User: The target, an XRE family transcriptional regulator from Flavobacteriaceae, poses a mixed problem: greasy side chains on its helices, with basic and acidic ones around them. A binder has to cover the grease without stranding or clashing with the charges.
The target sequence: MEINKFRKQNKLTQKRISEIIGCHHKTIAYMDSRMNEHLFIQYLKVLRQHGFDVNEFIDYQITLTEKSPETE
The starting binder, a 92-residue minibinder: SIMARLKYILQLIGIAGDKEKEENSPKANKRFERGLERYYRLAQRQLKRVAAKGSKSAEEKYKRMKEMSIKNFEEVGADWPKIKELKAKLEQ

Here is the predicted structure of the unmutated complex.
């Protein structure tokens, strides 16, 4: 499941999450569209507190990496 | 990059593992350990692919990737038994 889809389904605004983490809301928007390791762990911890299944997300990411052509 | 993606996946596994370690559930621990093994196999495949290129720059990239993978395991939880096992396999 994509994190921005989960966030929107649970009505968590980028602004609200940025206030919890202590960053600018544009940082959340950036992490919704790209992997950003700087604060992404903190973002996921917030989502988990609201019911996001981190284990399911891990399985999804591993599967995508196994099937995707390597880049960069 | 592939190394950034691998580090990201391992960090996610670490987050899940923090709760599973506290819960100390056999089912949760088994799921966590299977995730770590899948990550290890994925990382090994990338290392072998780099090594297969055979150039001097590929040898340097292989060493950096191996060192970063070991460091990433240490950051997740070096005292976790499964992590110690997989880290040792990478160091071989």
């Amino acid at each position: 499941m994509e994190i921005n889809k989960f966030r929107k389904q649970n009505k968590l605004t980028q602004k609200r999450i940025s206030e919890i983490i202590g960053c600018h809301h544009k940082t959340i928007a950036y992490m919704d569209s790209r992997m950003n390791e700087h604060l992404f762990i903190q973002y996921l911890k917030v989502l988990r507190q609201h019911g996001f299944d981190v284990n399911e997300f891990i399985d999804y990411q591993i599967t995508l990496t196994e099937k995707s052509p390597e880049t960069e | 990059s592939i190394m950034a993606r691998l580090k990201y996946i391992l960090q996610l596994i670490g987050i899940a593992g923090d709760k599973e370690k506290e819960e100390n559930s056999p089912k949760a621990n088994k799921r966590f350990e299977r995730g770590l093994e899948r990550y290890y196999r994925l990382a090994q495949r990338q290392l072998k692919r780099v090594a297969a290129k055979g150039s001097k720059s590929a040898e340097e990239k292989y060493k950096r990737m191996k060192e970063m993978s070991i460091k990433n395991f240490e950051e997740v939880g070096a005292d976790w038994p499964k992590i110690k096992e997989l880290k040792a396999k990478l160091e071989q």
How should I read the effects of changing it?

Expert: As predictions. Structures and binding effects alike come from a structure prediction model's judgement of the interface, and none was measured. On the target, the grease includes Phe40, Ile41, Leu44, Phe57, Ile58 and Ile62. Lys45 and Arg48 are basic; Asp59 and Glu66 are acidic. The binder meets them mainly with helices 1 and 2. Each mutant is compared with the running best, which changes only when a mutant beats it.

User: Start with helix 1. Tell me whether p.Ile2His plus p.Ile13Glu affects how the binder binds the target.

Expert: It is predicted to: binding weakens. In the starting design, the binder's Ile13 packs against target Ile58, while Ile2 only grazes Thr65, Glu70 and Thr71. The mutant has no reliable modelled placement. Putting a charged glutamate against greasy Ile58 is a likely cost, but the two mutations are not separated. The start remains the running best.

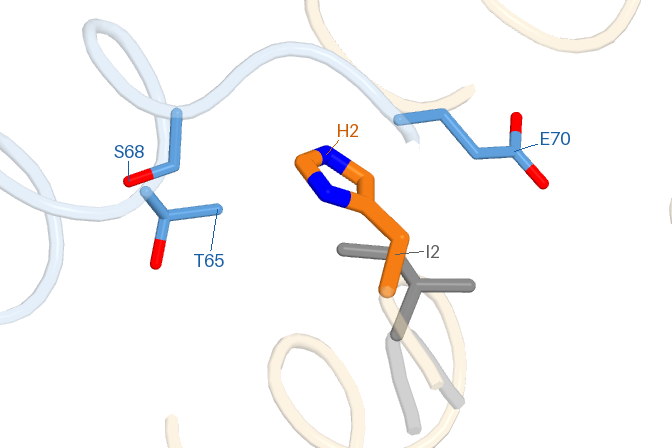
p.Ile2His near target Thr65, Ser68 and Glu70, with the old side chain gray, the new one orange and the target's residues blue. Here and below, any dashes link polar atoms that lie close in one sampled model; the text goes by what most predictions agree on, which may be fewer bonds.

User: Is p.Lys19Leu, also on helix 1, harmful or helpful?

Expert: Helpful, by prediction. Lys19 lies against the target's Arg48, and Leu19 still does. The swap probably helps by removing one of two like charges. The binder's Glu23 now forms a salt bridge with Arg48, and its Arg38 side chain hydrogen-bonds to the backbone of Asp59, though Ile15 loses a backbone hydrogen bond to Arg48. Leu19 is carried forward.

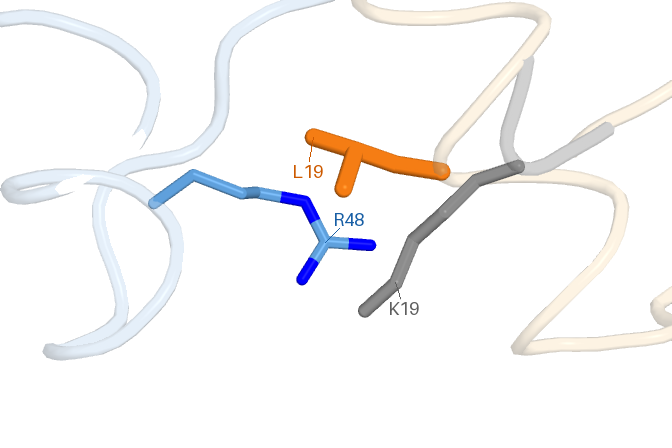
p.Lys19Leu beside target Arg48.

User: Answer with up, down or flat: how does p.Glu23Asp affect binding?

Expert: Flat, as modelled. Asp23 keeps the salt bridge to target Arg48, as its matching negative charge would allow. Elsewhere, the binder's Arg5 stops packing on Thr65. The running best keeps Glu23.

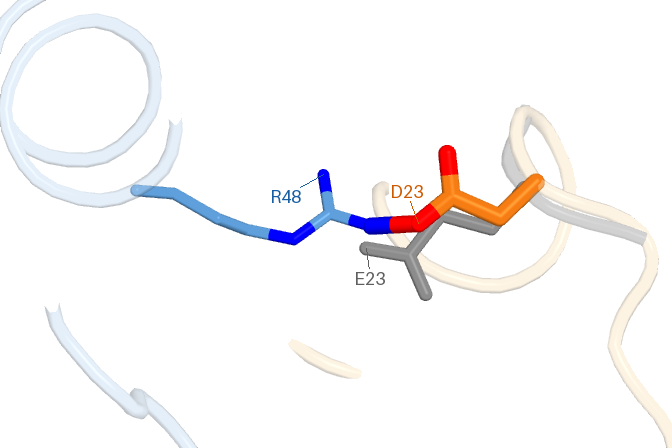
p.Glu23Asp and target Arg48, with the old binder laid onto the new pose.

User: Statement: p.Ile13Trp on helix 1 with p.Arg31Ile on helix 2 would impair recognition of the target. True?

Expert: True; predicted recognition is impaired, and badly. Arg31 had a salt bridge to target Asp53 and lay against Asn55, while Ile13 covered Ile58. The model finds no trustworthy pose for the mutant. Isoleucine at 31 can offer neither charge nor a side-chain hydrogen bond, which may be part of the loss; tryptophan's share is unknown. Neither mutation is kept.

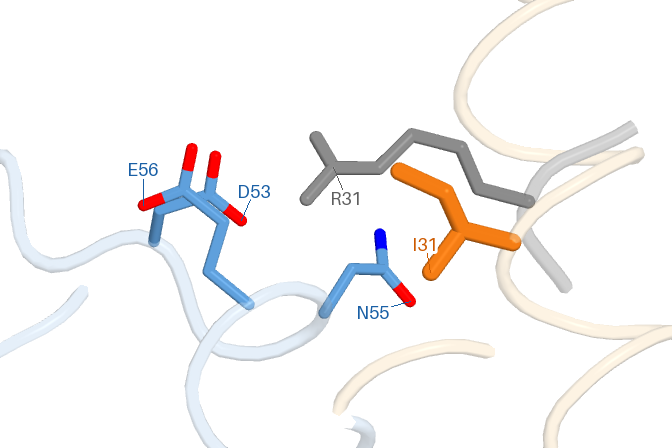
p.Arg31Ile near target Asp53, Asn55 and Glu56, with the variant laid onto the earlier design's pose.

User: Tell me whether p.Tyr8His on helix 1, joined by p.Arg49Phe on helix 2, affects binding.

Expert: It is expected to: binding weakens. Tyr8 packs on the target's Met35, and Arg49 just brushes Glu70. With both replaced, the modelled interface is no longer dependable. Histidine's smaller, more polar ring probably covers Met35 less well, though Phe49 could share the blame. The running best stands.

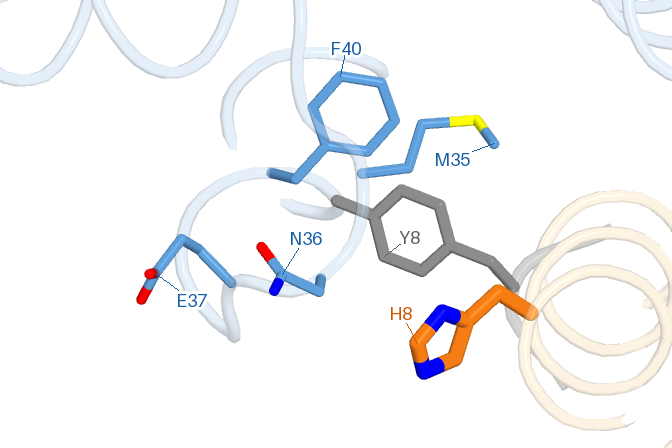
p.Tyr8His near target Met35, Asn36, Glu37 and Phe40.

User: Now four together: p.Arg5Tyr and p.Ala16Leu on helix 1, p.Arg38Gln and p.Arg45Met on helix 2. Harmful or helpful?

Expert: Harmful, and by a wide predicted margin. Arg38 had the most to lose: salt bridges to target Asp59 and Glu66, hydrogen bonds to Thr63 and the Asp59 backbone, and packing on Ile62. Neutral glutamine cannot form those salt bridges, a plausible contributor. Arg5 also packed on Thr65, while Ala16 and Arg45 made only slight contact. No pose is reliable here, and the four effects cannot be divided. None is kept.

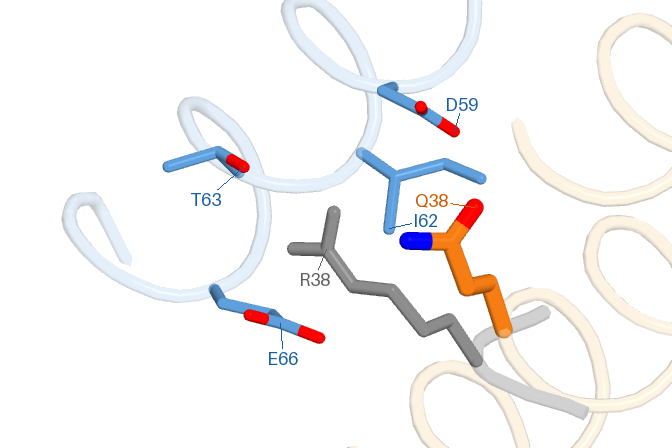
p.Arg38Gln near target Asp59, Ile62, Thr63 and Glu66.

User: Up, down or flat: how does a mutant with p.Ile2Lys on helix 1 and p.Gly35Phe on helix 2 affect binding?

Expert: Flat, according to the prediction. Lys2 gains a salt bridge to target Glu70 and a hydrogen bond to Ser68; Phe35 packs on Asn55, Ile58, Asp59 and Ile62, where Gly35 merely touched Ile62. Yet Arg5 leaves Thr65 and Ile13 leaves Ile58, so gains and losses may cancel. The running best is unchanged.

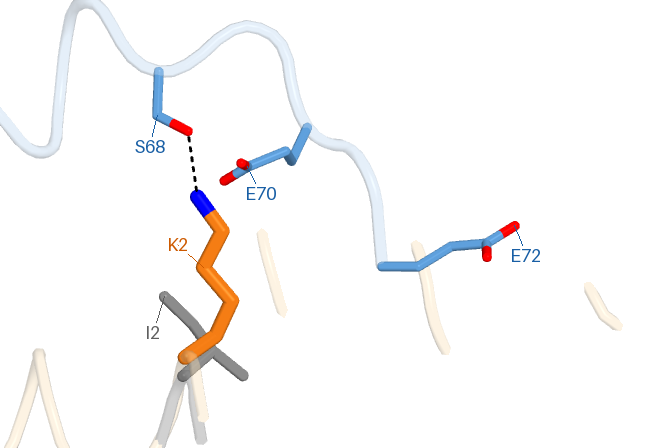
p.Ile2Lys near target Ser68, Glu70 and Glu72, with the old binder laid onto the new pose.

User: Statement: p.Gln11Asp on helix 1, with p.Arg31Gln, p.Tyr39Leu and p.Arg49Lys on helix 2, would impair recognition. True?

Expert: Not true; recognition is predicted to hold steady. Gln31 gives up the salt bridge to target Asp53 but stays on Asn55 and hydrogen-bonds to it. Leu39 packs on Ile62, which Tyr39 only skimmed, and Lys49 reaches the backbone of Thr71 and Glu72. Against that, Asp11 loses a faint contact with Glu37, perhaps because like charges repel, and Arg38 loses its bond to the Asp59 backbone. Nothing is carried forward.

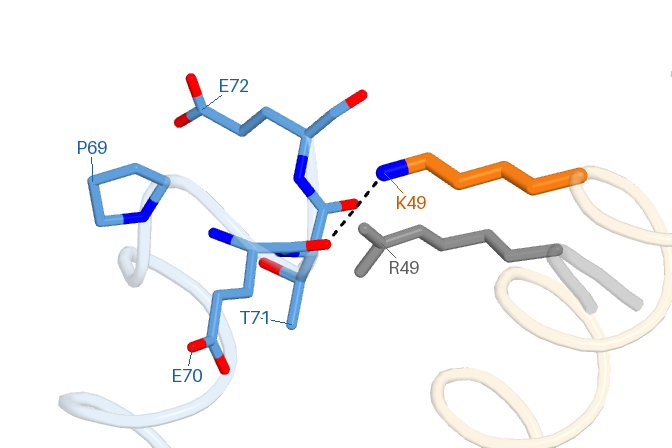
p.Arg49Lys near target Pro69, Glu70, Thr71 and Glu72.

User: Tell me whether this set affects binding: p.Ile13Phe on helix 1, p.Gly35Asn and p.Tyr39Leu on helix 2, and p.Lys61Glu on helix 3.

Expert: It isn't predicted to. Phe13 still covers target Ile58, as a greasy side chain can. Asn35 adds a hydrogen bond to Asp59 and packs on Ile62, as does Leu39. Residue 61 has no steady contact before or after, and Arg38 again loses its bond to the Asp59 backbone. The running best stays put.

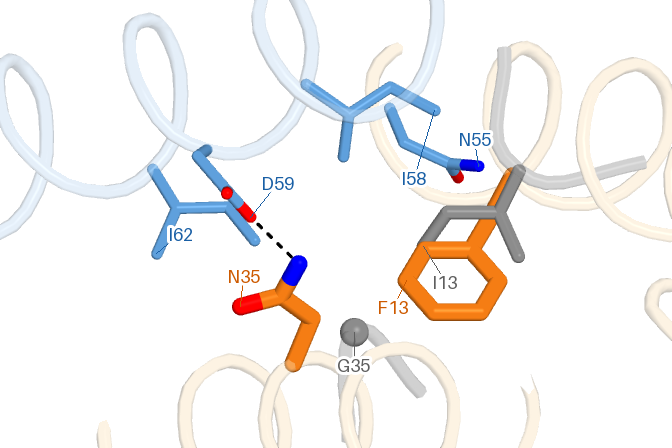
p.Gly35Asn and p.Ile13Phe near target Asn55, Ile58, Asp59 and Ile62.

User: Staying on helix 1, is the combination of p.Ile2Val, p.Ala16Pro, p.Leu19Tyr and p.Glu23Pro harmful or helpful?

Expert: Harmful, with a large predicted loss. Glu23 held target Arg48 by a salt bridge and Leu19 packed on the same residue; now no placement can be trusted. Proline tends to disrupt the middle of a helix, so two of them are a likely problem, but the effects of the four mutations remain tangled. All are dropped.

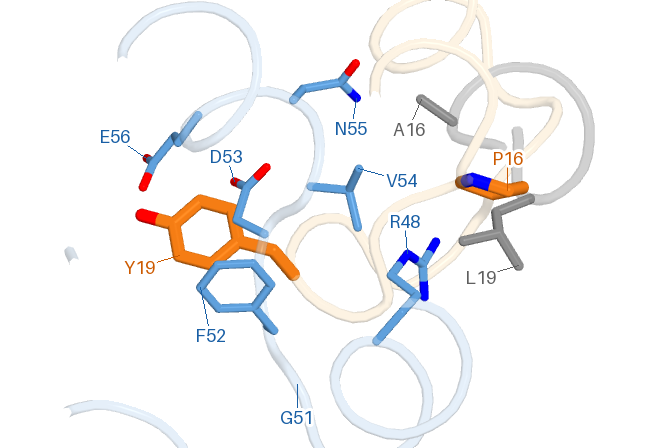
p.Leu19Tyr and p.Ala16Pro near target Arg48, Asp53, Val54 and Asn55, with the variant laid onto the earlier design's pose.

User: Up, down or flat: how does p.Ile15Met with p.Asp18Glu, both on helix 1, affect binding?

Expert: Up, in the model's estimate. Ile15 packs only on target Ile41; Met15 covers Met35, Phe40, Ile41 and Leu44. Glu18 also packs on Ile41, where Asp18 had no steady contact. Longer side chains probably explain the wider coverage, which comes despite Arg38 losing hydrogen bonds to Thr63 and the Asp59 backbone. The pair joins Leu19 in the running best, without separate credit.

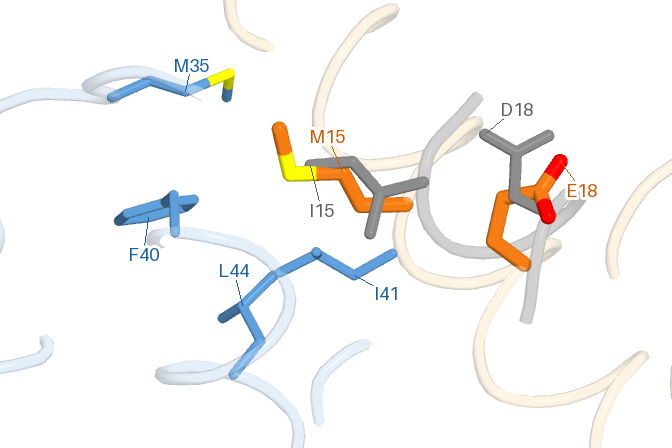
p.Ile15Met and p.Asp18Glu near target Met35, Phe40, Ile41 and Leu44, with the old binder laid onto the new pose.

User: Statement: p.Ile2Leu, p.Glu20Arg and p.Glu23Gln on helix 1, plus p.Arg49Gln on helix 2, would impair recognition. True?

Expert: True; the predicted impairment is large. Gln23 lacks the charge for a salt bridge with target Arg48, and Arg20 loses Glu20's hydrogen bond to Asn55. Glu22 picks up Arg48 instead, but the whole pose shifts, and Tyr8, Gln11 and Met15 lose packing. Leu2 still makes only glancing contact, and Gln49 makes none that lasts. Losing negative charge near Arg48 may matter, though no mutation is isolated. The running best is retained.

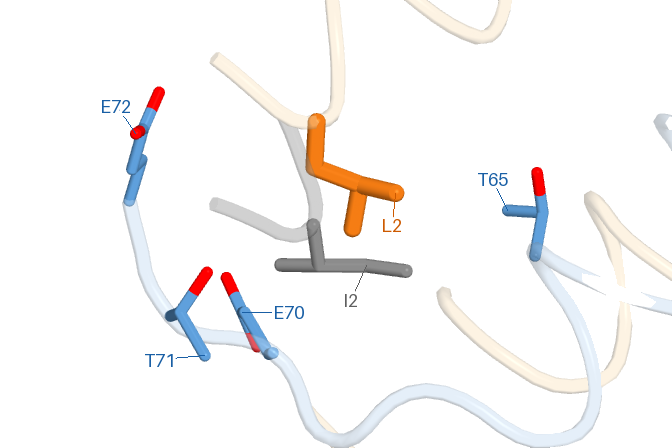
p.Ile2Leu near target Thr65, Glu70, Thr71 and Glu72.

User: Tell me whether p.Leu42Ser on helix 2 and p.Lys61Val on helix 3 affect binding together.

Expert: They are predicted to: binding weakens greatly. Leu42 packs on target Ile62, Thr65 and Glu66, and in this running best Lys61 forms a salt bridge with Glu70. The mutant's pose is unreliable. Small, polar serine probably covers Ile62 poorly, and valine cannot replace the lysine's charge; which matters more is unclear. Both are discarded.

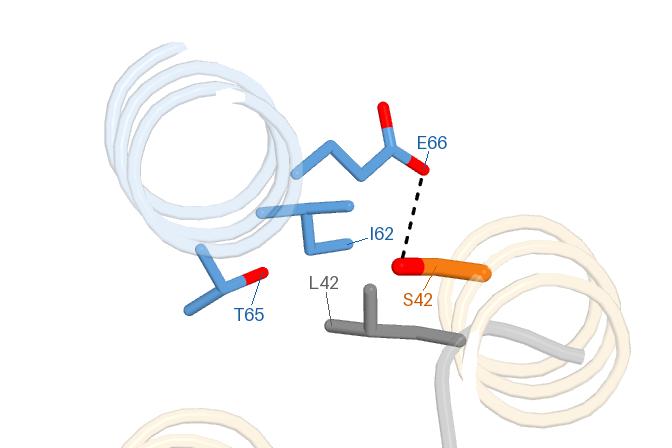
p.Leu42Ser near target Ile62, Thr65 and Glu66.

User: Is p.Glu59Lys, on helix 3, harmful or helpful?

Expert: Harmful, and strongly so by prediction. The contacts don't explain it: neither side chain steadily touches the target, and Arg38 even gains a hydrogen bond to Thr63. Glu59 stays.

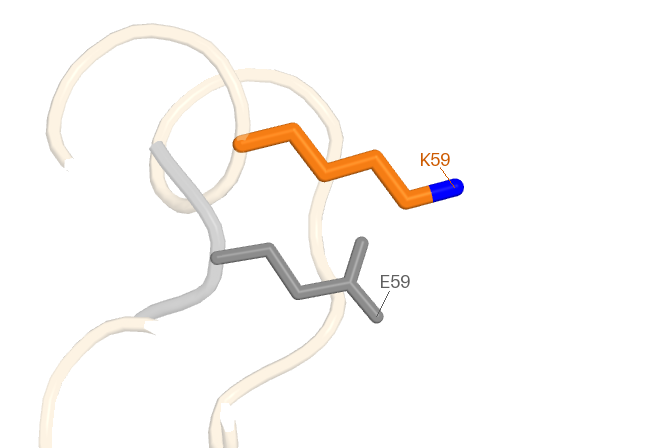
p.Glu59Lys on the binder, with no target residue close enough to be drawn.

User: Up, down or flat: how does the mutant with p.Ile13Val and p.Glu23Asp on helix 1, p.Ala43Leu on helix 2 and p.Arg64Glu on helix 3 affect binding?

Expert: Up, by a large predicted step. The contacts hardly show why. Val13 still packs on target Ile58, Asp23 keeps its salt bridge to Arg48, and residues 43 and 64 make no steady contact before or after. Arg5 even loses packing on Thr65. Asp23 alone was flat in an earlier background, so the gain belongs to the group. All four are carried forward.

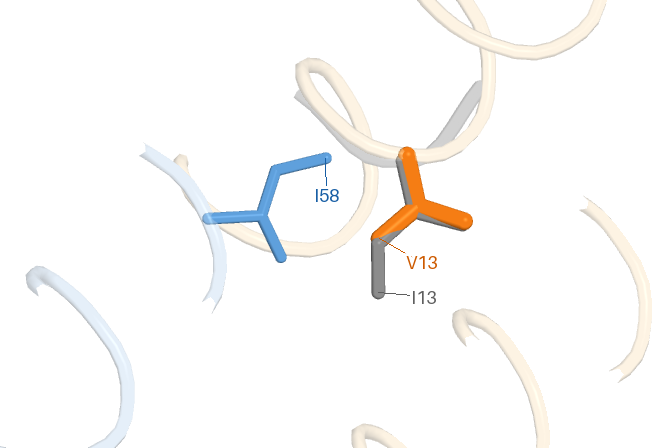
p.Ile13Val beside target Ile58.

User: Statement: p.Met15Trp on helix 1 would impair recognition. True?

Expert: True; recognition is predicted to be much poorer. Trp15 still packs on target Phe40, Ile41 and Leu44 but loses Met35. Its bulky, rigid ring system may suit this patch less well than flexible methionine. Met15 stays.

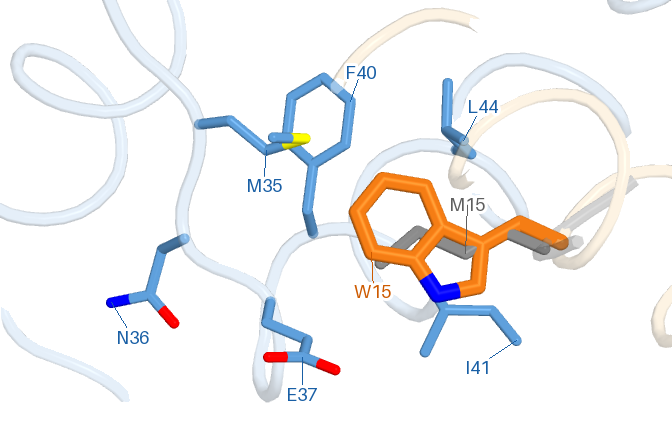
p.Met15Trp near target Met35, Phe40, Ile41 and Leu44.

User: Which design is best overall, then?

Expert: The one carrying p.Lys19Leu, p.Ile15Met, p.Asp18Glu, p.Ile13Val, p.Glu23Asp, p.Ala43Leu and p.Arg64Glu. It is predicted to bind far better than the start, through a confidently modelled interface, but whether it really binds is unknown.
The final sequence: SIMARLKYILQLVGMAGELEKEDNSPKANKRFERGLERYYRLLQRQLKRVAAKGSKSAEEKYKEMKEMSIKNFEEVGADWPKIKELKAKLEQ

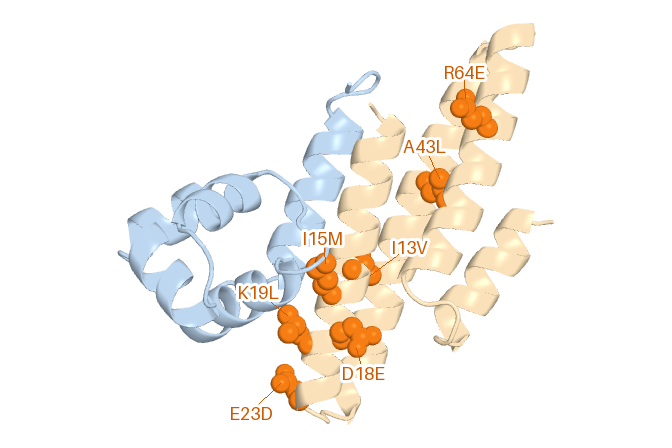
The whole final complex, with the target pale blue, the binder pale orange and side chains that differ from the start shown as orange spheres.

User: So what does this target want from a binder?

Expert: The predictions favor a greasy face on helix 1. Tyr8, Ile9, Leu12, Val13, Met15 and Leu19 cover the target from Met35 to Ile62. Position 13 keeps its contact with Ile58 as isoleucine, valine or phenylalanine; glutamate and tryptophan appeared only in losing pairs. At 15, flexible methionine is favored over tryptophan. On helix 2, Leu42 extends the greasy cover.

Charges should answer charges. An acid at 23, either Asp or Glu, pairs with target Arg48, and Glu22 pairs with Lys45. Arg38 and Arg45 face the acidic Asp59 and Glu66, while Arg5 hydrogen-bonds to Gln61 and Thr65. Replacing Arg38 or Leu42 was costly only in company, so their individual worth is inferred.

Best avoided are lysine at 19, lysine at 59 (for reasons the contacts don't reveal) and, more tentatively, prolines within helix 1. Positions 35 and 39 look more forgiving: their substitutions added contacts, but the mutants carrying them came out flat.